# Binding the tryptophan-bearing strand of an acylphosphatase

A tryptophan stood out at this site, its broad indole ring projecting from a β-strand between an arginine and a glutamate. The strand belonged to the target, an acylphosphatase from Eubacteriales, and the binder was a 90-residue miniprotein. All structures and binding outcomes described here came from computation, and none was measured.

Target sequence: MIRKHLYVMGRVQGVGFRFFAQRQAAAFHLSGYVQNLDNGMVELEIQGEPEDIEKFLLAVSRGTTWIQPERIWQEDMPVTPESGFYRKG

Starting binder sequence: QYSSSIKNPKLGVSLKLYVEDGKLKAKVLYIAKNGELRPLTEELPAEPSYDLEAIDVEKVGNSYRFRIKIGGKEKTLSISKKALENAPIQ

Modelled complex:
């Protein structure tokens, strides 16, 4: 089990990204959160098994017709006791 | 000034990490299949550091994934091929 802090940049706000992220997190058994930032980025923390996190990252980088991610920043962070995946803001 | 670079000629990309105006920045150069050079510069969401290292790059799906170190801590920057192809021509 690992936890990652993410910033996603591109056409990612106002296009259903947070709902998409919730669906992917549920599908891949990830906990954490997703939040729009005032600078146009989307911030996430995702926690789960390394292979499930990789599936999530691939799904996010692919996006949808409306969601067009261009850049993803990721860094490791400590795991925390947490279940569920929440929208903030 | 603090900087570090990595090149991958097989993938046709390079990355330079550097500090400018107190901000950590990355300049990515991409050579499109038609030979055009496509630069992309962006500010990274991390504190500047004296200890910068561009480690490697690999292609993952439709993106280029750069491994880097900042102050001894490993980070990853992924940039979609589409974003690089849409960057301004030099």
């Amino acid at each position: 089990m690992i936890r990652k802090h993410l910033y996603v940049m591109g056409r990612v706000q106002g296009v259903g990204f947070r709902f998409f992220a919730q669906r992917q997190a549920a599908a891949f058994h990830l906990s954490g959160y997703v939040q729009n930032l005032d600078n146009g980025m989307v911030e996430l923390e995702i926690q789960g098994e390394p292979e499930d996190i990789e599936k999530f990252l691939l799904a996010v980088s692919r996006g949808t017709t409306w969601i067009q991610p261009e850049r993803i920043w990721q860094e490791d962070m400590p795991v925390t006791p947490e279940s569920g995946f929440y929208r903030k803001g | 000034q603090y900087s570090s670079s990595i090149k991958n000629p097989k993938l046709g990309v390079s990355l330079k990490l550097y500090v400018e105006d107190g901000k950590l920045k990355a300049k990515v150069l991409y050579i499109a299949k038609n030979g055009e050079l496509r630069p992309l510069t962006e500010e990274l969401p991390a504190e500047p550091s004296y200890d910068l290292e561009a480690i490697d790059v690999e292609k993952v799906g439709n993106s280029y994934r750069f491994r880097i170190k900042i102050g001894g801590k490993e980070k990853t920057l992924s940039i979609s091929k589409k974003a690089l192809e849409n960057a301004p021509i030099q």

In the starting model, the binder's seventh strand ran alongside the target's, with binder Thr76, Ser78 and Ser80 making backbone hydrogen bonds to target Gln74, Ile72 and Glu70, respectively. Binder Leu44, Pro45, Ala46, Ile68, Ile70, Lys75 and Leu77 surrounded the tryptophan, Trp73. Salt bridges joined binder Glu42, Arg65 and Lys75 to target Arg71, Glu54 and Glu75, in that order.

Each variant was made from, and compared with, the best design up to that point, called the template. All changes were in the binder.

## The binder's loop and pairing strand

The first variant combined Leu44→Tyr, Pro45→Trp, Lys75→Glu and Ser78→Tyr, and was expected to be a far weaker binder. No reliable bound arrangement emerged. In the template, loop residues Leu44 and Pro45 lay against target Trp73, with the proline also touching target Tyr7, and two aromatic rings may have crowded that space. Glu75 on the binder also put a negative charge where lysine had paired with the target's Glu75. The effect of tyrosine at strand position 78 could not be separated from the rest.

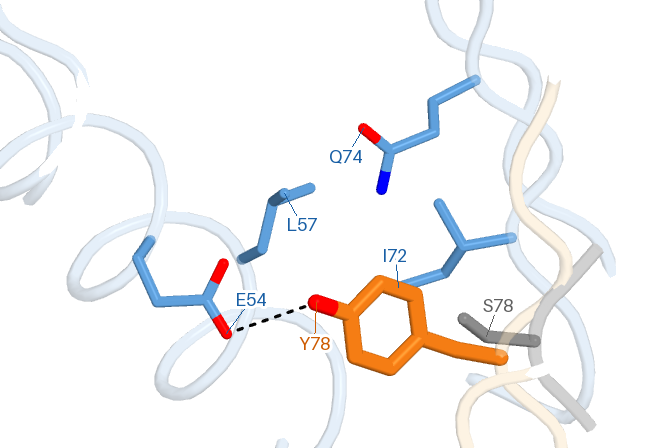
Ser78→Tyr is shown with target Glu54, Leu57, Ile72 and Gln74, with the old side chain in gray, the new one in orange and target residues in blue. Only one of the repeated predictions is pictured each time, with dashes for its possible hydrogen bonds; some don't hold up in repeat predictions, and the text doesn't count them.

With Glu42→Gln and Pro45→Glu, the modelled interaction got much weaker, and the binder's placement became uncertain. Glutamine lacked the charge with which Glu42, on the fourth strand, had paired with target Arg71. Glutamate at position 45 replaced a compact, nonpolar ring that had rested on target Tyr7 and Trp73. Either change might have been responsible.

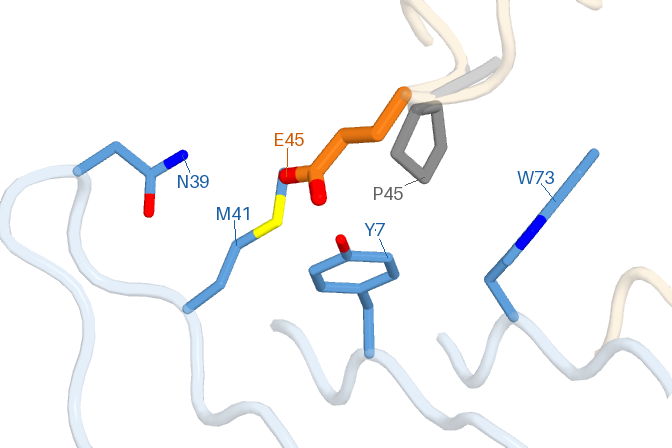
Pro45→Glu is overlaid on the template's pose, with target Tyr7, Asn39, Met41 and Trp73.

Ile79→Gly, made alone, was predicted to be very harmful. Ile79 had sat within the pairing strand and leaned on target Arg71, and without it the model found no convincing complex. Glycine offers no side chain for packing and makes a strand more flexible, so the change probably cost both a contact and some of the order needed for backbone pairing.

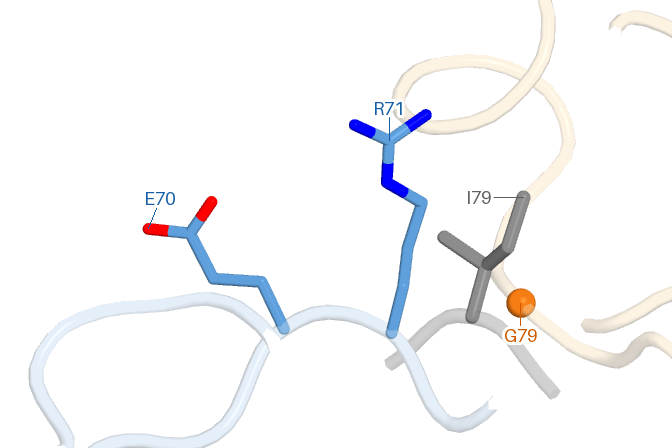
Ile79→Gly is shown beside target Glu70 and Arg71.

The pair Pro45→Asp and Arg65→Val was expected to reduce affinity sharply, and it too left the binding mode unresolved. Aspartate brought a charge to the spot where proline had met target Tyr7 and Trp73. Valine, on the sixth strand, could not reproduce the salt bridge from Arg65 to Glu54 on the target's helix. Two separate parts of the interface were thus disturbed at once.

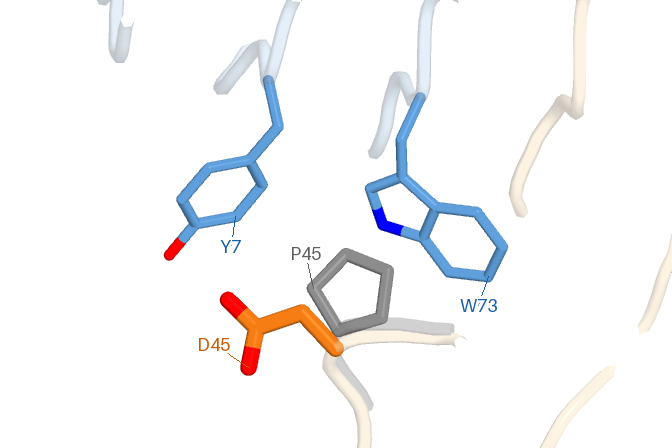
Pro45→Asp is placed on the template's pose near target Tyr7 and Trp73.

## The charged rim and the ends of the site

Lys75→Ser was computed to be unfavorable. Lysine had packed against target Trp73 and Glu75 and formed a salt bridge with the latter, whereas serine kept only the tryptophan contact. The binder's Lys73 took over the salt bridge, but binder Ala46 lost touch with Trp73. A nearby replacement charge evidently did not make up for a long side chain that both covered the ring and reached the carboxylate.

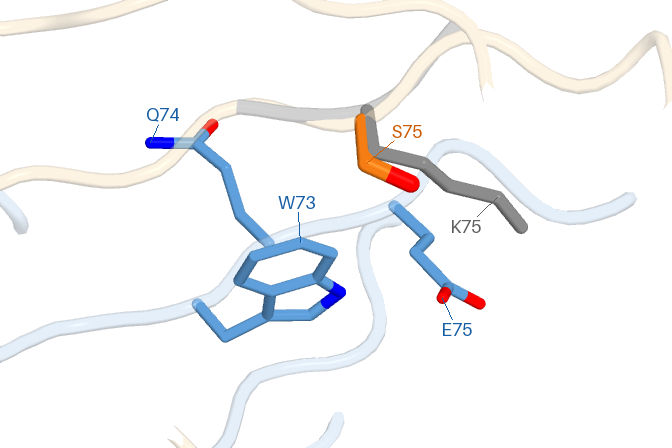
Lys75→Ser appears with target Trp73, Gln74 and Glu75.

A variant carrying Leu40→Trp, Glu42→Asp, Ala46→Ile and Ile79→Arg was expected to be a much weaker binder. The template's residues 40, 42 and 79 had all touched target Arg71, while Ala46 had touched Trp73. An arginine at 79 could have repelled Arg71, and the larger residues at 40 and 46 might not have fitted. With no dependable structure and several changes together, none could be judged individually.

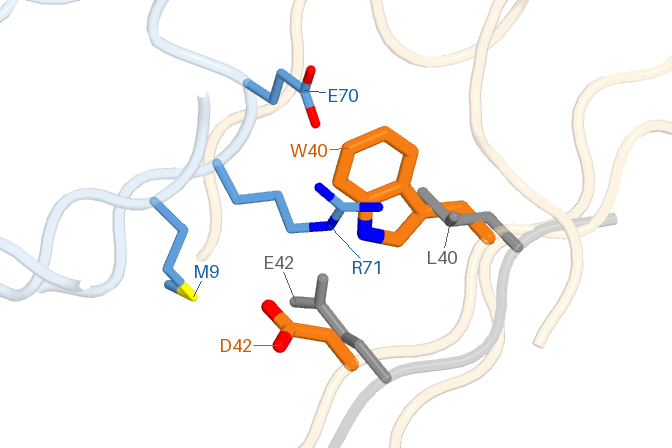
Glu42→Asp and Leu40→Trp are superimposed on the template's pose, with target Met9, Glu70 and Arg71.

Lys82→Asn was predicted to be harmless, though it brought no gain. Neither residue at this position in the binder's helix made a persistent contact with the target, which probably explained why losing the charge mattered so little. The template kept its lysine.

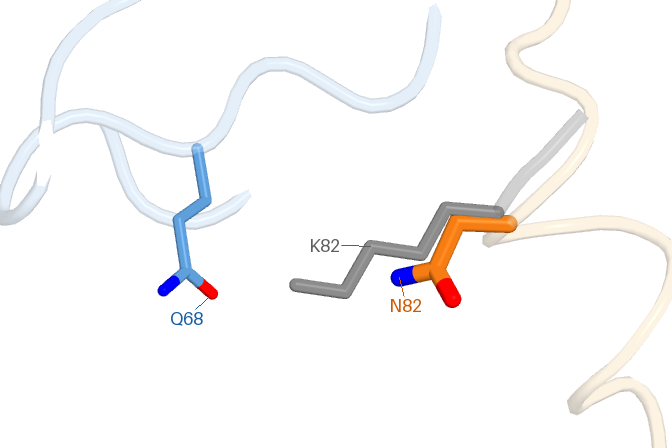
Lys82→Asn is shown with target Gln68.

When Arg65→Tyr, Ile70→Tyr, Thr76→Tyr and Leu77→Tyr were introduced together, the modelled interaction got far weaker. The model could not settle on a docked position. Ile70 and Leu77 had formed part of the aliphatic surface around target Trp73, Thr76 had lain against target Gln74, and Arg65 had paired with target Glu54. Tyrosines can make good interface contacts, but here they removed a charge and probably added more bulk than the site could accept.

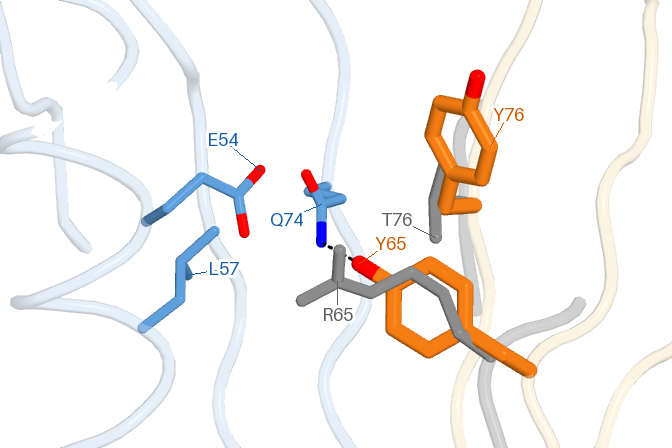
Thr76→Tyr and Arg65→Tyr are drawn with target Glu54, Leu57 and Gln74.

## Target Arg71 and the backbone pairing

Glu42→Asp, this time alone, was expected to enhance affinity, and the variant became the template. Aspartate packed on target Arg71 and formed a salt bridge with it, just as glutamate had, so the contacts did not explain the gain. A shorter, less flexible side chain may have been easier to hold in place. The result also suggested that the earlier variant containing Asp42 had suffered from its other changes.

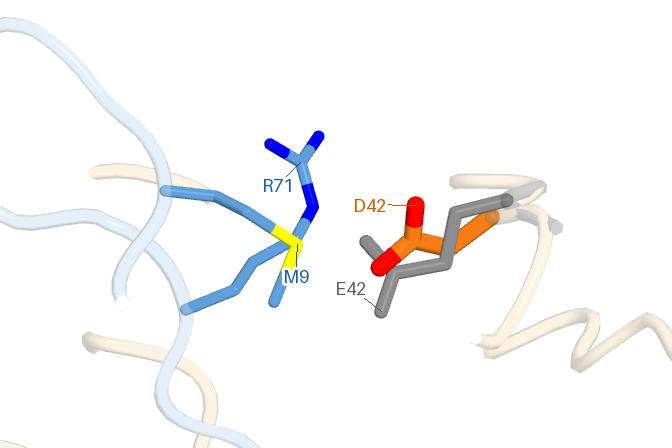
Glu42→Asp is shown next to target Met9 and Arg71.

Lys75→Arg with Ser80→Pro was computed to be strongly unfavorable. Arginine preserved the lysine's packing on target Trp73 and Glu75, along with the salt bridge. Pro80 still touched target Glu70, but the backbone hydrogen bond to that residue disappeared, the binder shifted, and its Ala46 came away from Trp73. Proline has no amide hydrogen to donate and fits poorly in a regular strand, making it the likelier cause.

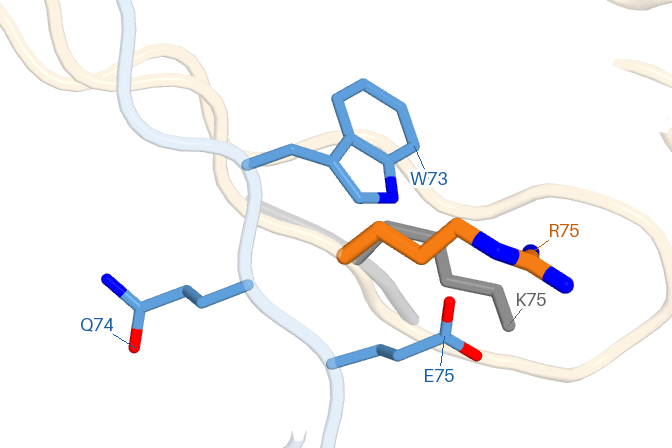
Lys75→Arg is pictured with target Trp73, Gln74 and Glu75.

Ala32→Asp and Ser78→Met together were predicted to be helpful, and both passed into the template. Position 32, on the third strand, had no lasting target contact before or after. Met78 retained the backbone hydrogen bond to target Ile72, and a new contact appeared elsewhere, between binder Val60 and Leu58 on the target's helix. The longer, nonpolar methionine may have helped the binder settle toward that helix, although neither change was tested alone.

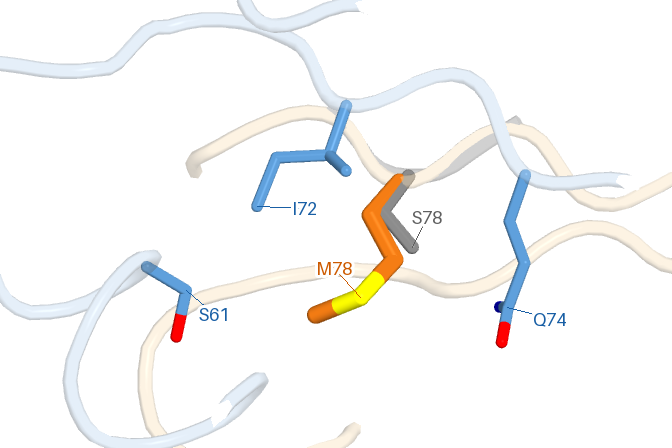
Ser78→Met is shown among target Ser61, Ile72 and Gln74.

The variant with Pro45→Tyr and Thr76→Val was expected to be a weaker binder. Val76 kept the threonine's packing and backbone hydrogen bond with target Gln74, though it lacked a hydroxyl. Tyr45 reached target Met41 and made a backbone hydrogen bond to Trp73, but gave up the proline's packing on Tyr7 and Trp73. Binder Ala46 also left Trp73, and binder Lys75 stopped packing against target Glu75. The new contacts seemed a poor exchange for a snug fit around the tryptophan.

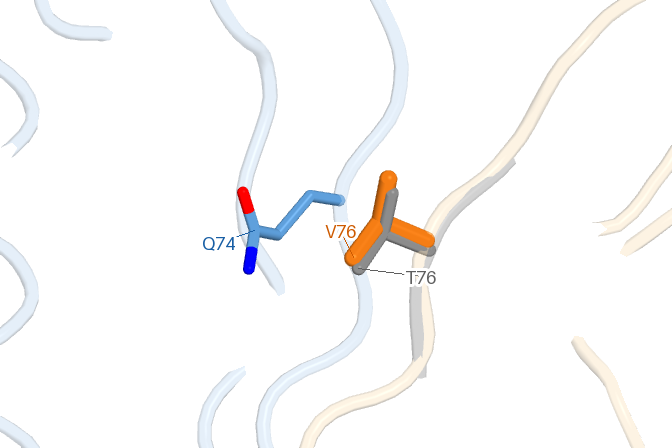
Thr76→Val is drawn with target Gln74.

## The flanks of target Trp73

With Leu15→Met, Asp42→Ser, Glu74→Met and Lys75→Arg, the modelled interaction got stronger, and all four changes were carried forward. Ser42 made a hydrogen bond to target Arg71 in place of the aspartate's packing and salt bridge, so a negative charge was not essential there. Arg75 maintained the lysine's contacts with target Trp73 and Glu75, and its flat guanidinium group may have suited both the ring and the carboxylate. Position 15 stayed clear of the target, while position 74 went from grazing target Glu75 to grazing Asp76. The gain could not be assigned to any one change, but Arg75's presence added to the suspicion that Pro80 had caused the earlier loss.

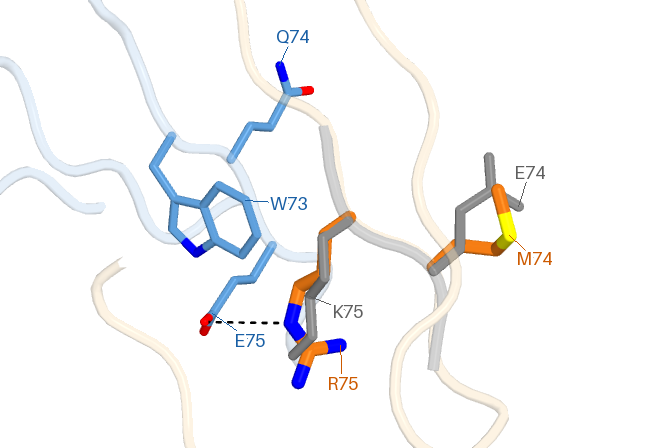
Lys75→Arg and Glu74→Met appear alongside target Trp73, Gln74 and Glu75.

The combination of Arg65→Ala, Leu77→Thr, Lys82→Leu and Ala83→Arg was expected to reduce affinity greatly, and it gave no trustworthy model of the complex. Alanine removed the partner of target Glu54, and threonine put a smaller, more polar group where Leu77 had met target Trp73. In the binder's helix, Lys82 had only brushed target Gln68, but Ala83 had sat against target Glu70, where arginine may have been too large despite its complementary charge.

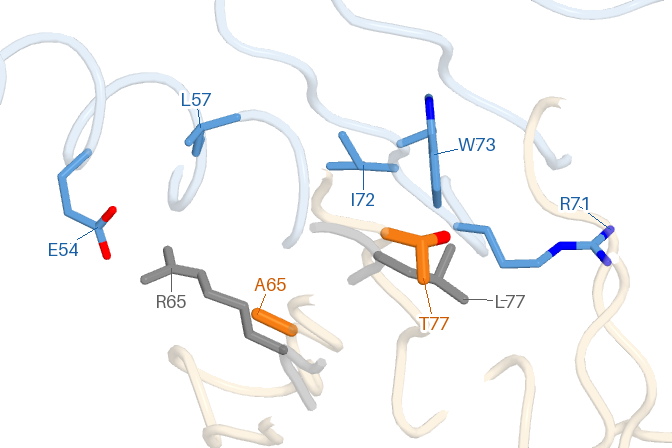
Leu77→Thr and Arg65→Ala are laid over the template's pose, with target Glu54, Leu57, Arg71, Ile72 and Trp73.

Asp32→Ala, Ser42→Glu, Arg75→Lys and Met78→Ser restored four starting residues, and the set was computed to be unfavorable. Glu42 regained its packing and salt bridge with target Arg71, Lys75 made the same contacts as arginine, and Ser78 kept the backbone bond to target Ile72. Position 32 remained out of contact. These contacts gave no clear reason for the decline, but an added salt bridge plainly did not guarantee a better prediction.

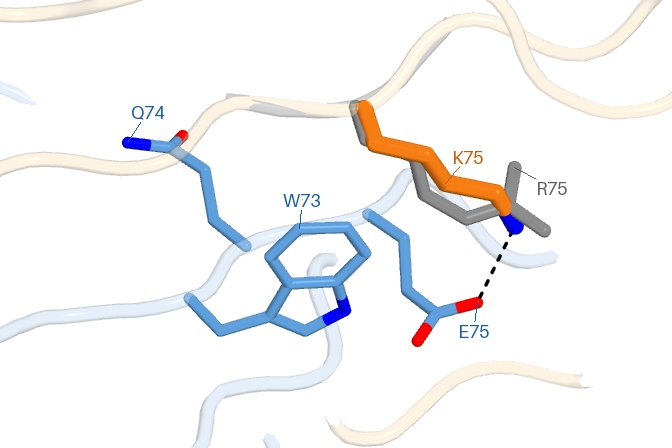
Arg75→Lys is shown with target Trp73, Gln74 and Glu75.

Ser42→Thr with Leu44→Ile was predicted to be harmful. Thr42 kept the hydrogen bond to target Arg71 and added packing against it, while Ile44 still touched target Trp73, so lost contacts were not the explanation. Both new side chains branch at the β-carbon, which may have strained the local backbone or altered the fit.

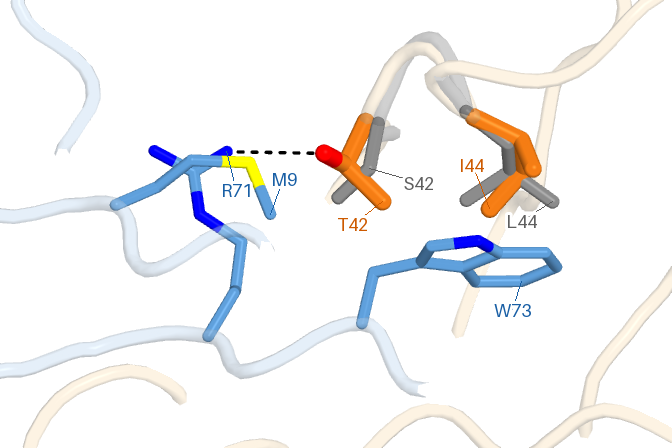
Ser42→Thr and Leu44→Ile are shown with target Met9, Arg71 and Trp73.

## The complete interface

The best design overall carried Leu15→Met, Ala32→Asp, Glu42→Ser, Glu74→Met, Lys75→Arg and Ser78→Met. It was expected to be a far stronger binder than the starting design, and its interface was modelled with confidence.

Final binder sequence: QYSSSIKNPKLGVSMKLYVEDGKLKAKVLYIDKNGELRPLTSELPAEPSYDLEAIDVEKVGNSYRFRIKIGGKMRTLMISKKALENAPIQ

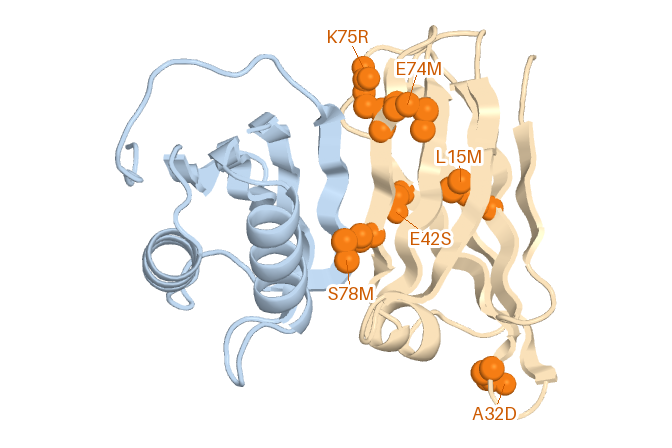
The whole final complex is shown with the target in pale blue, the binder in pale orange and the side chains that differ from the start as orange spheres.

The predictions favored an intact pairing strand, with binder positions 76, 78 and 80 hydrogen-bonded through the backbone to target Gln74, Ile72 and Glu70. The best design had threonine, methionine and serine there, with Ile79 resting on target Arg71 and a small Ala83 against Glu70. Around target Trp73, the preferred surface was nonpolar and non-aromatic, made of binder Leu44, Pro45, Ala46, Ile68, Ile70 and Leu77. Binder Val60 added a contact with target Leu58.

At the rim, the predictions favored a long, positive side chain at binder position 75, spanning target Trp73 and Glu75, and a short polar one, aspartate or serine, at position 42 facing target Arg71. Binder Arg65, opposite target Glu54, and Pro45 looked worth keeping: every variant that replaced either was predicted to bind more weakly, although always with other changes present. The clearest things to avoid were glycine at 79 and serine at 75. Less direct evidence argued against proline at 80 and against crowding the tryptophan with aromatic or acidic side chains.